The target is a DUF302 domain-containing protein from Chloroflexota, and the sequence used here may be a single domain of it.

Target sequence: MFNEQVESLRSLHITHFTVEHVVVPSRYSFEEIITALEARVGVYGNWEIIPHQLAASKASWEDVSEKITPLIGESGFTTFVKMEQGLLLSLTGKPKRIVQYVLGNPMIGVMMIEEVPEAGLYIPPKLLVYEDYDRRAFVSYDRTASLLSQYQNEQLTQIAKLVDHKLDELAKAVTGNDIIATNDSGIN

The starting minibinder, 64 residues long: MTKDEFEKMLAAVAKWFARKAKETGDDDKAIKEMRRFFKMFEDDEDEFGVDFDEHIDKFFEMLS

Computed backbone of the complex, before any changes:
């Protein structure tokens, strides 16, 4: 009797997939984006502390929710890492301000990783705030659902689309711009 | 995003809470936590014309 291993005769160690890459030009300055973003996201602190404590106490989901919900900002996100990538760049004579935020909601993250453990490679999502050489400011990110669609798991994909909805709303709020598909005649 | 697309996203979350209810044997707690979770999307409820309480009730009716 053949099994599913026969259907995977093209077992590839490398795959290719399409990602939705979002770049939103800002009506606001770099400083204004940072201020608006940090007003809308919470601060989680050290990634390891809270999960370690909850796991050690064998916390219920109610316990998890009670601990994490106060850390979530109005955007639906808390910040795990703020990485100022431009600091070392400033030493090279071509300074640009560049900040990467690693942000998300750990309760949603658990829902996704439970479906497909490998989703942990791409979550929590990363959002970049940066200036170009003309001092125009941008927000950029890859949509989580597009990164995770490669796993062909409907449960995972729908939960990831909820994350993307909140990412899109955050990006629009902090830049003052809409996210427009250039080939979509239904915009405005 | 359409109302139908948003409802699919909510259904996926609801399935997750339904599994927790089955694992714990405590439907009332799962409903309470699902309602708390959906509260984070209150602005979307108004935007898309979705009733979270109706969705929660409908989903648990299907589990019975």
């Amino acid at each position: 009797m053949f099994n599913e291993q026969v259907e995977s005769l093209r077992s590839l160690h490398i795959t290719h997939f399409t990602v939705e890459h979002v770049v939103v030009p800002s009506r606001y300055s770099f400083e204004e984006i940072i201020t608006a973003l940090e007003a809308r996201v919470g601060v989680y602190g050290n990634w390891e502390i809270i999960p370690h404590q909850l796991a050690a106490s064998k916390a219920s989901w109610e316990d998890v929710s009670e601990k994490i919900t106060p850390l979530i900002g109005e955007s639906g996100f808390t910040t795990f890492v703020k990485m100022e990538q431009g600091l070392l760049l400033s030493l090279t004579g071509k300074p640009k301000r560049i900040v990467q935020y690693v942000l998300g909601n750990p309760m949603i993250g658990v829902m996704m990783i439970e479906e497909v453990p490998e989703a942990g490679l791409y979550i929590p999502p990363k959002l970049l705030v940066y200036e170009d050489y003309d001092r125009r400011a941008f927000v950029s990110y890859d949509r989580t659902a597009s990164l995770l669609s490669q796993y062909q798991n409907e449960q995972l994909t729908q939960i990831a689309k909820l994350v993307d909805h909140k990412l899109d709303e955050l990006a629009k709020a902090v830049t003052g711009n809409d996210i427009i598909a250039t080939n979509d005649s239904g915009i405005n | 995003m359409t109302k139908d697309e948003f409802e699919k996203m909510l259904a996926a979350v609801a399935k997750w809470f339904a599994r927790k209810a089955k694992e714990t044997g405590d439907d009332d707690k799962a409903i309470k936590e699902m309602r708390r979770f959906f509260k984070m999307f209150e602005d979307d409820e108004d935007e898309f014309g979705v009733d979270f309480d109706e969705h929660i009730d409908k989903f648990f009716e299907m589990l019975s």

The site is mostly helical. Target residues W61, I108, M111 and L162 offer nonpolar surface, alongside acidic E62, E114 and E115 and a polar stretch that includes Q155, Q158, K161, H165 and K166. The binder meets them mainly with its first two helices.

Every structure and every verdict on binding here comes from computation, with no experimental measurement behind it. Each trial applies mutations to the incumbent, the best binder so far, and is judged against it.

## Trial 1

K8D, K15I and F41Y leave the ranking essentially unchanged. On helix 1, position 8 still only grazes target Q158 despite its reversed charge, and I15 rests against target Q155 as the lysine does. On helix 2, Y41 keeps the aromatic ring against target L162 and K166. The preserved contacts fit the neutral result, and the starting design stays the incumbent.

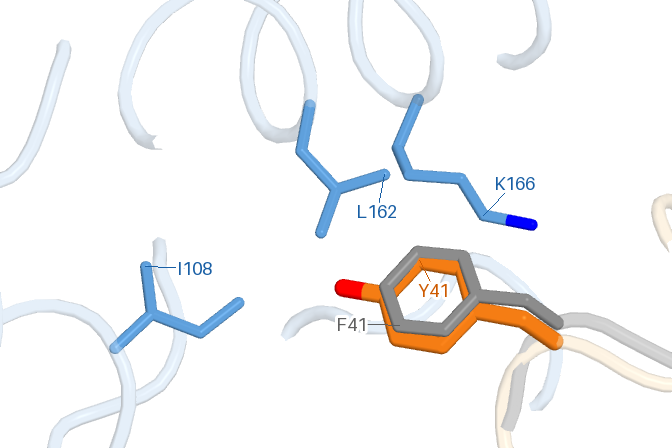
F41Y beside target I108, L162 and K166, with the old side chain in gray, the new one in orange and target residues in blue. These views use one predicted model apiece and draw its polar contacts as dashes; the text counts only contacts that most of the models share.

## Trial 2

With A12I, K15W and K20A, all on helix 1, the design ranks worse. I12 reaches target Q155, Q158 and I159 but gives up the alanine's backbone hydrogen bond to Q155. W15 loses touch with target Q155, and A20 cannot form the salt bridge to target E114. Binder R19 also loses its bridge to target E115, so the added packing may not repay the lost polar interactions.

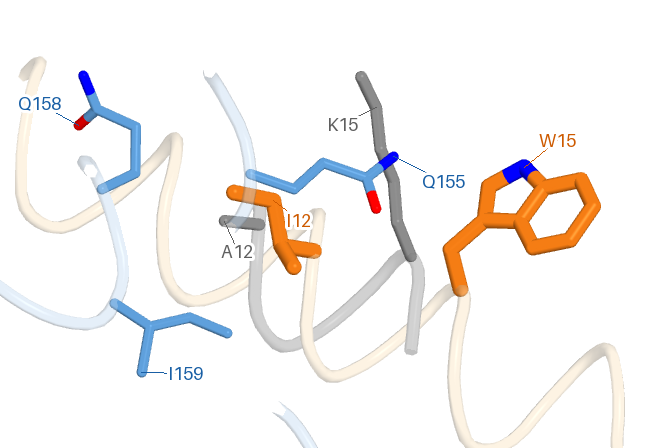
A12I and K15W with target Q155, Q158 and I159.

## Trial 3

The helix 2 pair R36S and D44Y is predicted to be harmful. The short serine only brushes target S65, to which the arginine makes a hydrogen bond. Y44 lies against target L162 and H165, replacing the aspartate's hydrogen bond to H165 and its salt bridge with target K166. Either position could account for the decline.

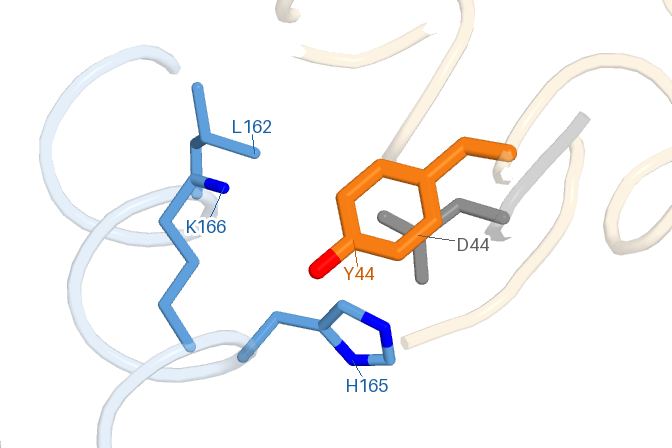
D44Y near target L162, H165 and K166.

## Trial 4

K29A and M40F change helix 2, and the modelled interface improves. Where M40 only skims target I72, N105 and M107, F40 settles against T69, I72 and M107 and makes a backbone hydrogen bond to target K166. A29 gives up a salt bridge with target E62, and binder F48 leaves target H165. A ring filling underused space is the likelier source of the gain, though neither mutation is tested alone. Both carry forward into the new incumbent.

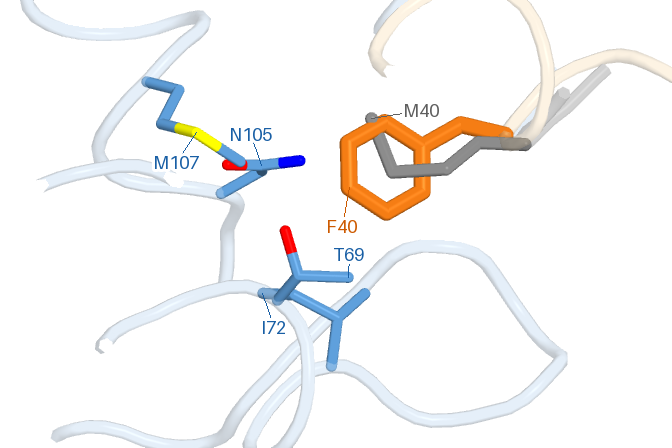
M40F among target T69, I72, N105 and M107.

## Trial 5

After K8Q and W16F on helix 1, the design ranks far worse. Q8 makes fuller contact with target Q158. F16 still meets target M111 and lies next to E114, but it loses the tryptophan's contact with target W61 and its hydrogen bond to E114. Phenylalanine is smaller and has no ring NH to donate, which plausibly explains much of the drop.

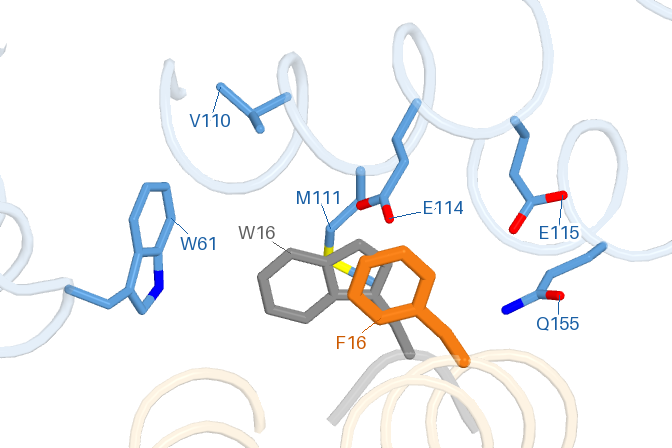
W16F with target W61, M111, E114 and their neighbors.

## Trial 6

Under E23Y and F41I, the modelled interface deteriorates. Y23, on helix 1, removes a negative charge near target E114 but finds no lasting partner. On helix 2, I41 keeps target L162 and loses K166, while binder F6 slips off L162. The branched side chain may cover this patch less well than a ring, outweighing any relief of repulsion.

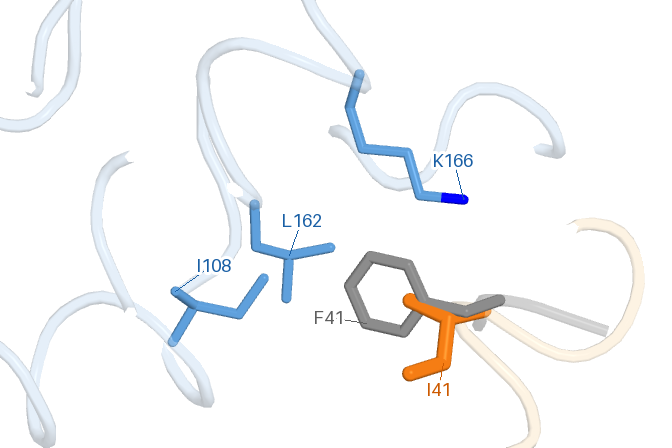
F41I beside target I108, L162 and K166.

## Trial 7

E5H, A12Y and E23K, all on helix 1, are together predicted to be very harmful. H5 moves from the edge of target Q158 onto K161, and K23 ends the like-charge pairing with target E114 without forming a bridge. Y12 trades the backbone hydrogen bond to target Q155 for a hydrogen bond to E115 and packing against E115, Q155 and I159. As in trial 2, binder R19 loses target E115, hinting that bulk at position 12 disturbs how the helix sits.

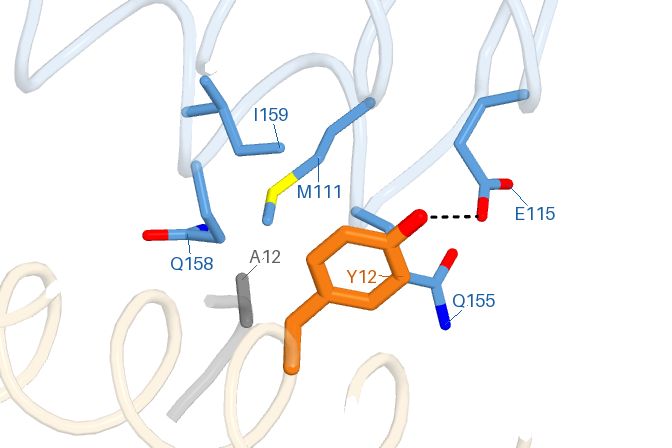
A12Y with target M111, E115, Q155, Q158 and I159.

## Trial 8

The combination of R19P, R36K and F37H ranks far worse. P19 removes the salt bridge to target E115 and puts a helix-breaking residue in helix 1. On helix 2, K36 exchanges a hydrogen bond to target S65 for a salt bridge with E62. H37 abandons target I108 and M111 to touch and hydrogen-bond with W61. Both backbone strain and lost nonpolar packing are plausible causes.

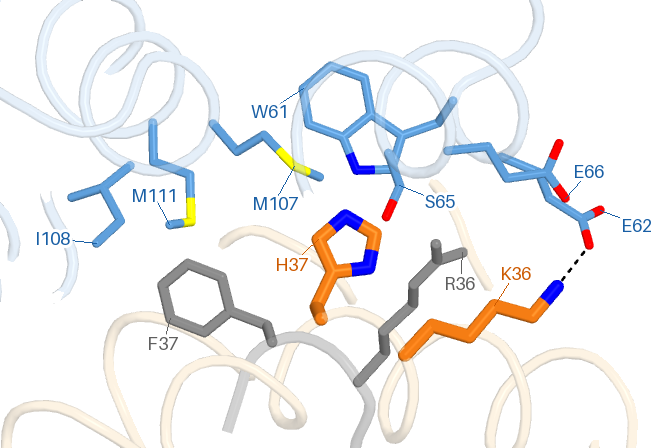
F37H and R36K near target W61, E62, S65, I108 and M111.

## Trial 9

V13N, K20R and F41Y make the modelled interface deteriorate sharply. The binder cannot be placed reliably, so there are no new contacts to explain the result. In the incumbent, V13 on helix 1 sits against target M111, K20 has no stable partner, and F41 covers target L162 and K166. Since F41Y is tolerated in trial 1, suspicion falls mainly on the polar asparagine facing a nonpolar patch.

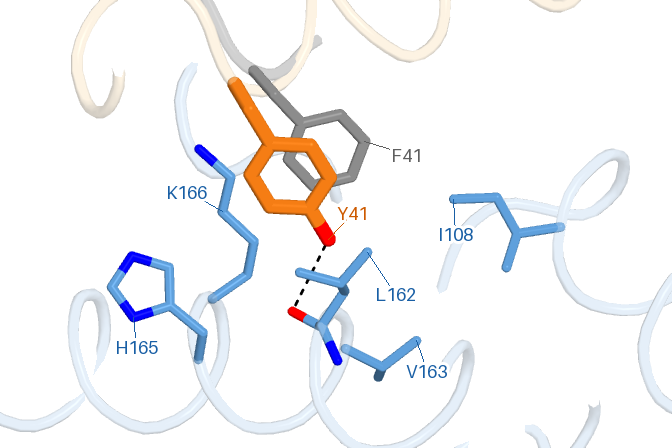
F41Y with target I108, L162, V163, H165 and K166.

## Trial 10

Together, M9A, D26N and A30D are predicted to be harmless, with no clear gain. A9, on helix 1, keeps target L162 and releases K161, which binder M1 picks up. Position 26 in the loop and position 30 on helix 2 make no persistent target contact before or after. The long side chain at position 9 appears dispensable, but the trial 4 design remains the incumbent.

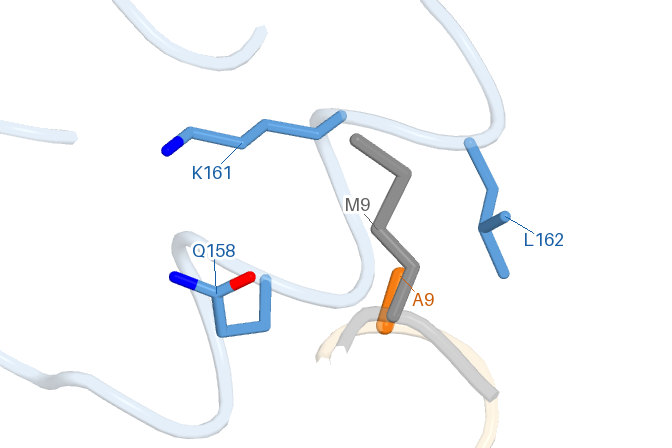
M9A beside target Q158, K161 and L162.

## Trial 11

A design carrying F6K, E33I and D44S ranks worse. All three positions disengage. On helix 1, K6 loses the ring's contact with target L162. On helix 2, I33 loses target W61, E62 and S65, and S44 loses the hydrogen bond to target H165 and the salt bridge with K166. Any benefit from removing a negative charge beside target E62 seems too small to cover these losses.

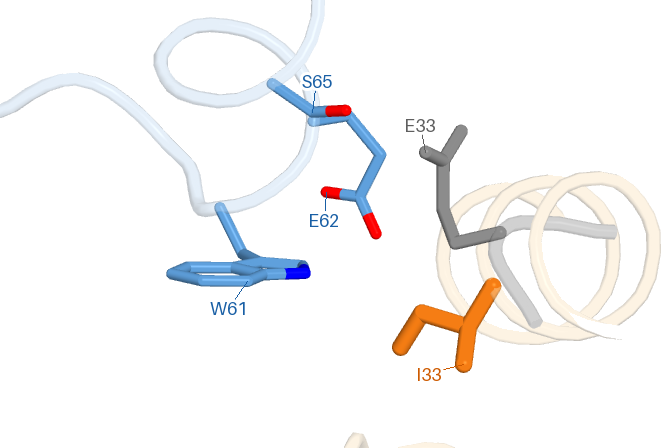
E33I near target W61, E62 and S65.

## Trial 12

With M9L, A12E and W16I on helix 1, the modelled interface deteriorates. L9 holds target L162 and shifts from K161 to Q158. E12 hydrogen-bonds to target Q155 but brings its negative charge close to E154. I16 touches target E115 and Q155, forfeiting the tryptophan's hold on W61, M111 and E114. The lost indole and the new repulsion may both contribute.

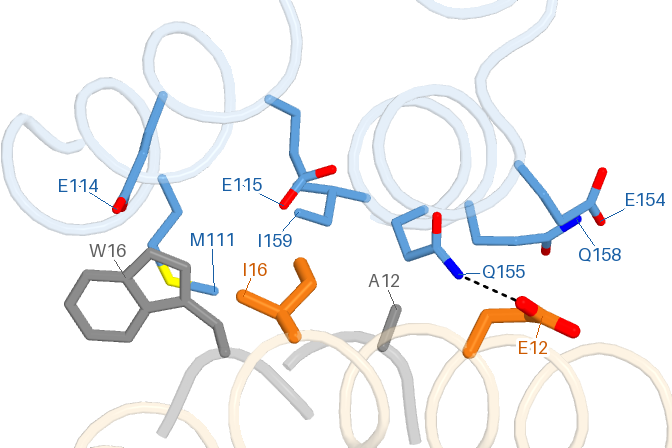
W16I and A12E with target M111, E114, E115, E154, Q155 and Q158.

## Trial 13

F6Y and R36H rank about level with the incumbent and are not kept. Y6 preserves helix 1's aromatic contact with target L162. On helix 2, H36 retains only a faint touch of target S65 in place of a hydrogen bond, while binder F41 gains target I108 and binder F48 regains target H165. The bond to S65 therefore looks nonessential, or at least replaceable.

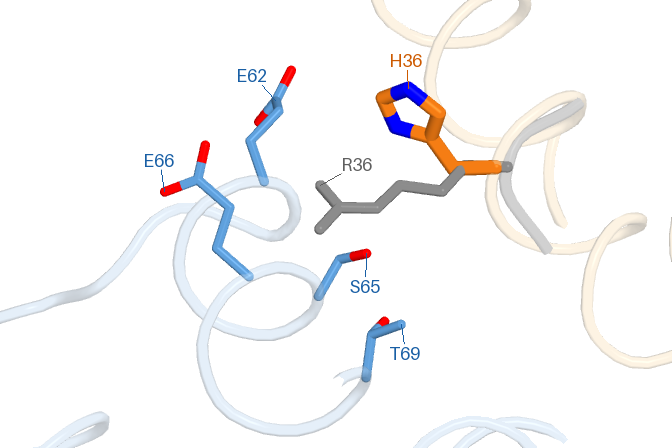
R36H beside target E62, S65, E66 and T69.

## Trial 14

With M9A, D26N and E33A, the modelled interface improves greatly. A33, on helix 2, stays against target W61 and removes the negative charge beside E62, at the cost of a hydrogen bond to S65. A9 nestles against target Q158 and L162, and loop residue N26 just reaches target S60. Elsewhere, binder E5 gains a salt bridge with target K161, and binder A12 meets target I159.

Trial 10 shares M9A and D26N and is neutral, which points to E33A, although A30D could be masking a benefit there. Alanine may relieve repulsion while keeping the contact with target W61 that isoleucine loses in trial 11. All three mutations pass into the new incumbent.

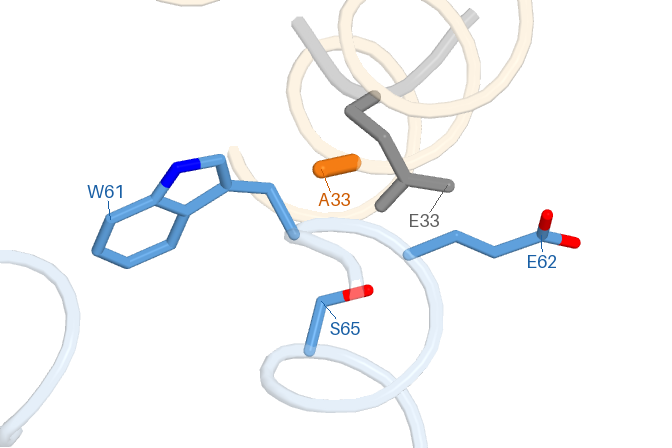
E33A with target W61, E62 and S65.

## Trial 15

The set A9S, K15R and K32R is predicted to be harmful. On helix 1, S9 adds hydrogen bonds to target Q158 while keeping L162, and R15 turns a glancing contact with target Q155 into a hydrogen bond. On helix 2, R32 preserves the salt bridge with target E62. These local contacts do not explain the decline. It may reflect losses nearby, as binder A12 leaves target I159 and binder R19 loses a bridge to target E114.

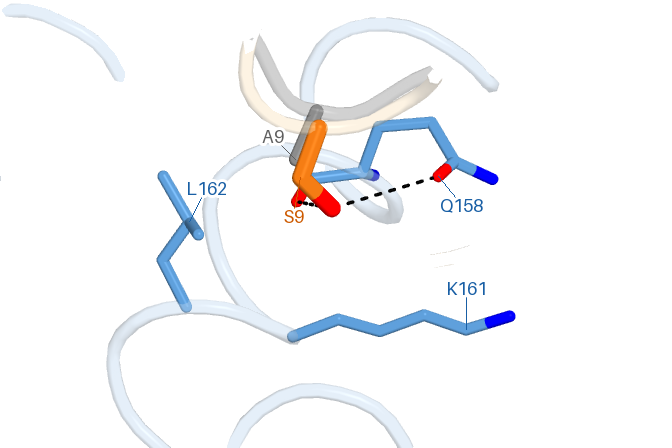
A9S near target Q158, K161 and L162.

## Trial 16

A9S and K32R, now joined by W16F, rank worse than the incumbent. S9 again hydrogen-bonds to target Q158, and R32 again pairs with target E62. As in trial 5, F16 loses target W61 and the hydrogen bond to E114, and here it loses V110 too. This fits a preference for tryptophan, although the two mutations shared with trial 15 could also be responsible.

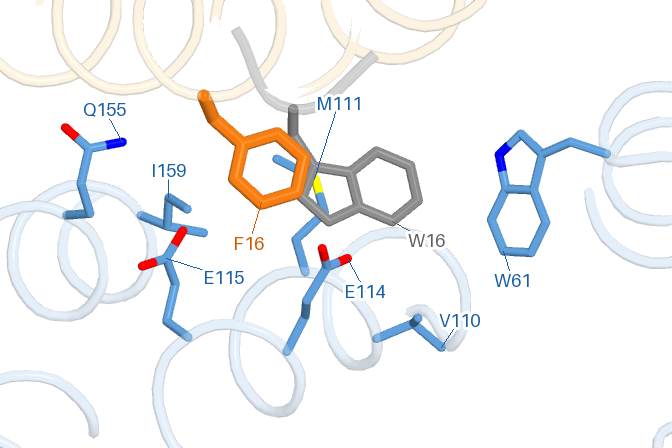
W16F among target W61, V110, M111 and E114.

## The final design

The best design comes from trial 14 and carries M9A, D26N, K29A, E33A and M40F. It ranks far better than the start, and its interface is predicted with confidence.

Final sequence: MTKDEFEKALAAVAKWFARKAKETGNDDAAIKAMRRFFKFFEDDEDEFGVDFDEHIDKFFEMLS

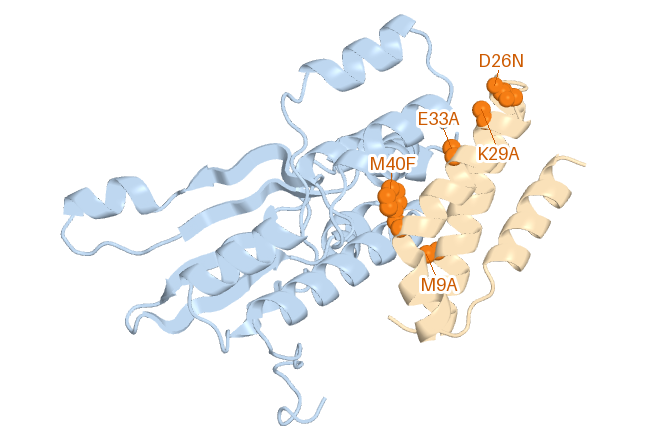
The whole final complex, with the target in pale blue, the binder in pale orange and the side chains that differ from the start as orange spheres.

## What this target wants

The predictions favor a nonpolar core spread across both binder helices, though preferences at single positions are inferred from grouped mutations. Binder V13, W16, F17 and F37 gather around target M111. Tryptophan appears to suit position 16 because it both reaches target W61 and hydrogen-bonds to E114. Aromatic rings at binder positions 6 and 41 cover target L162, and binder F40 fills the patch at target T69, I72 and N105.

Small side chains are favored between these larger ones: alanine at binder position 12 against target Q155 and I159, and at position 33 against target W61. Alanine also suffices at position 9. Around the core, the best model pairs opposite charges: binder R19 and K20 with the target's E114 and E115 patch, binder K32 and R36 with target E62 and E66, binder E5 with target K161, and binder D44 with target K166.

The predictions disfavor binders with bulk at position 12, a smaller residue at 16, polar residues at 13 or 37, proline within helix 1, or no aspartate at 44. An acid at position 33, next to target E62, also looks worth avoiding. Extra hydrogen bonds alone do not ensure better predicted binding, particularly when existing packing or salt bridges are lost with them.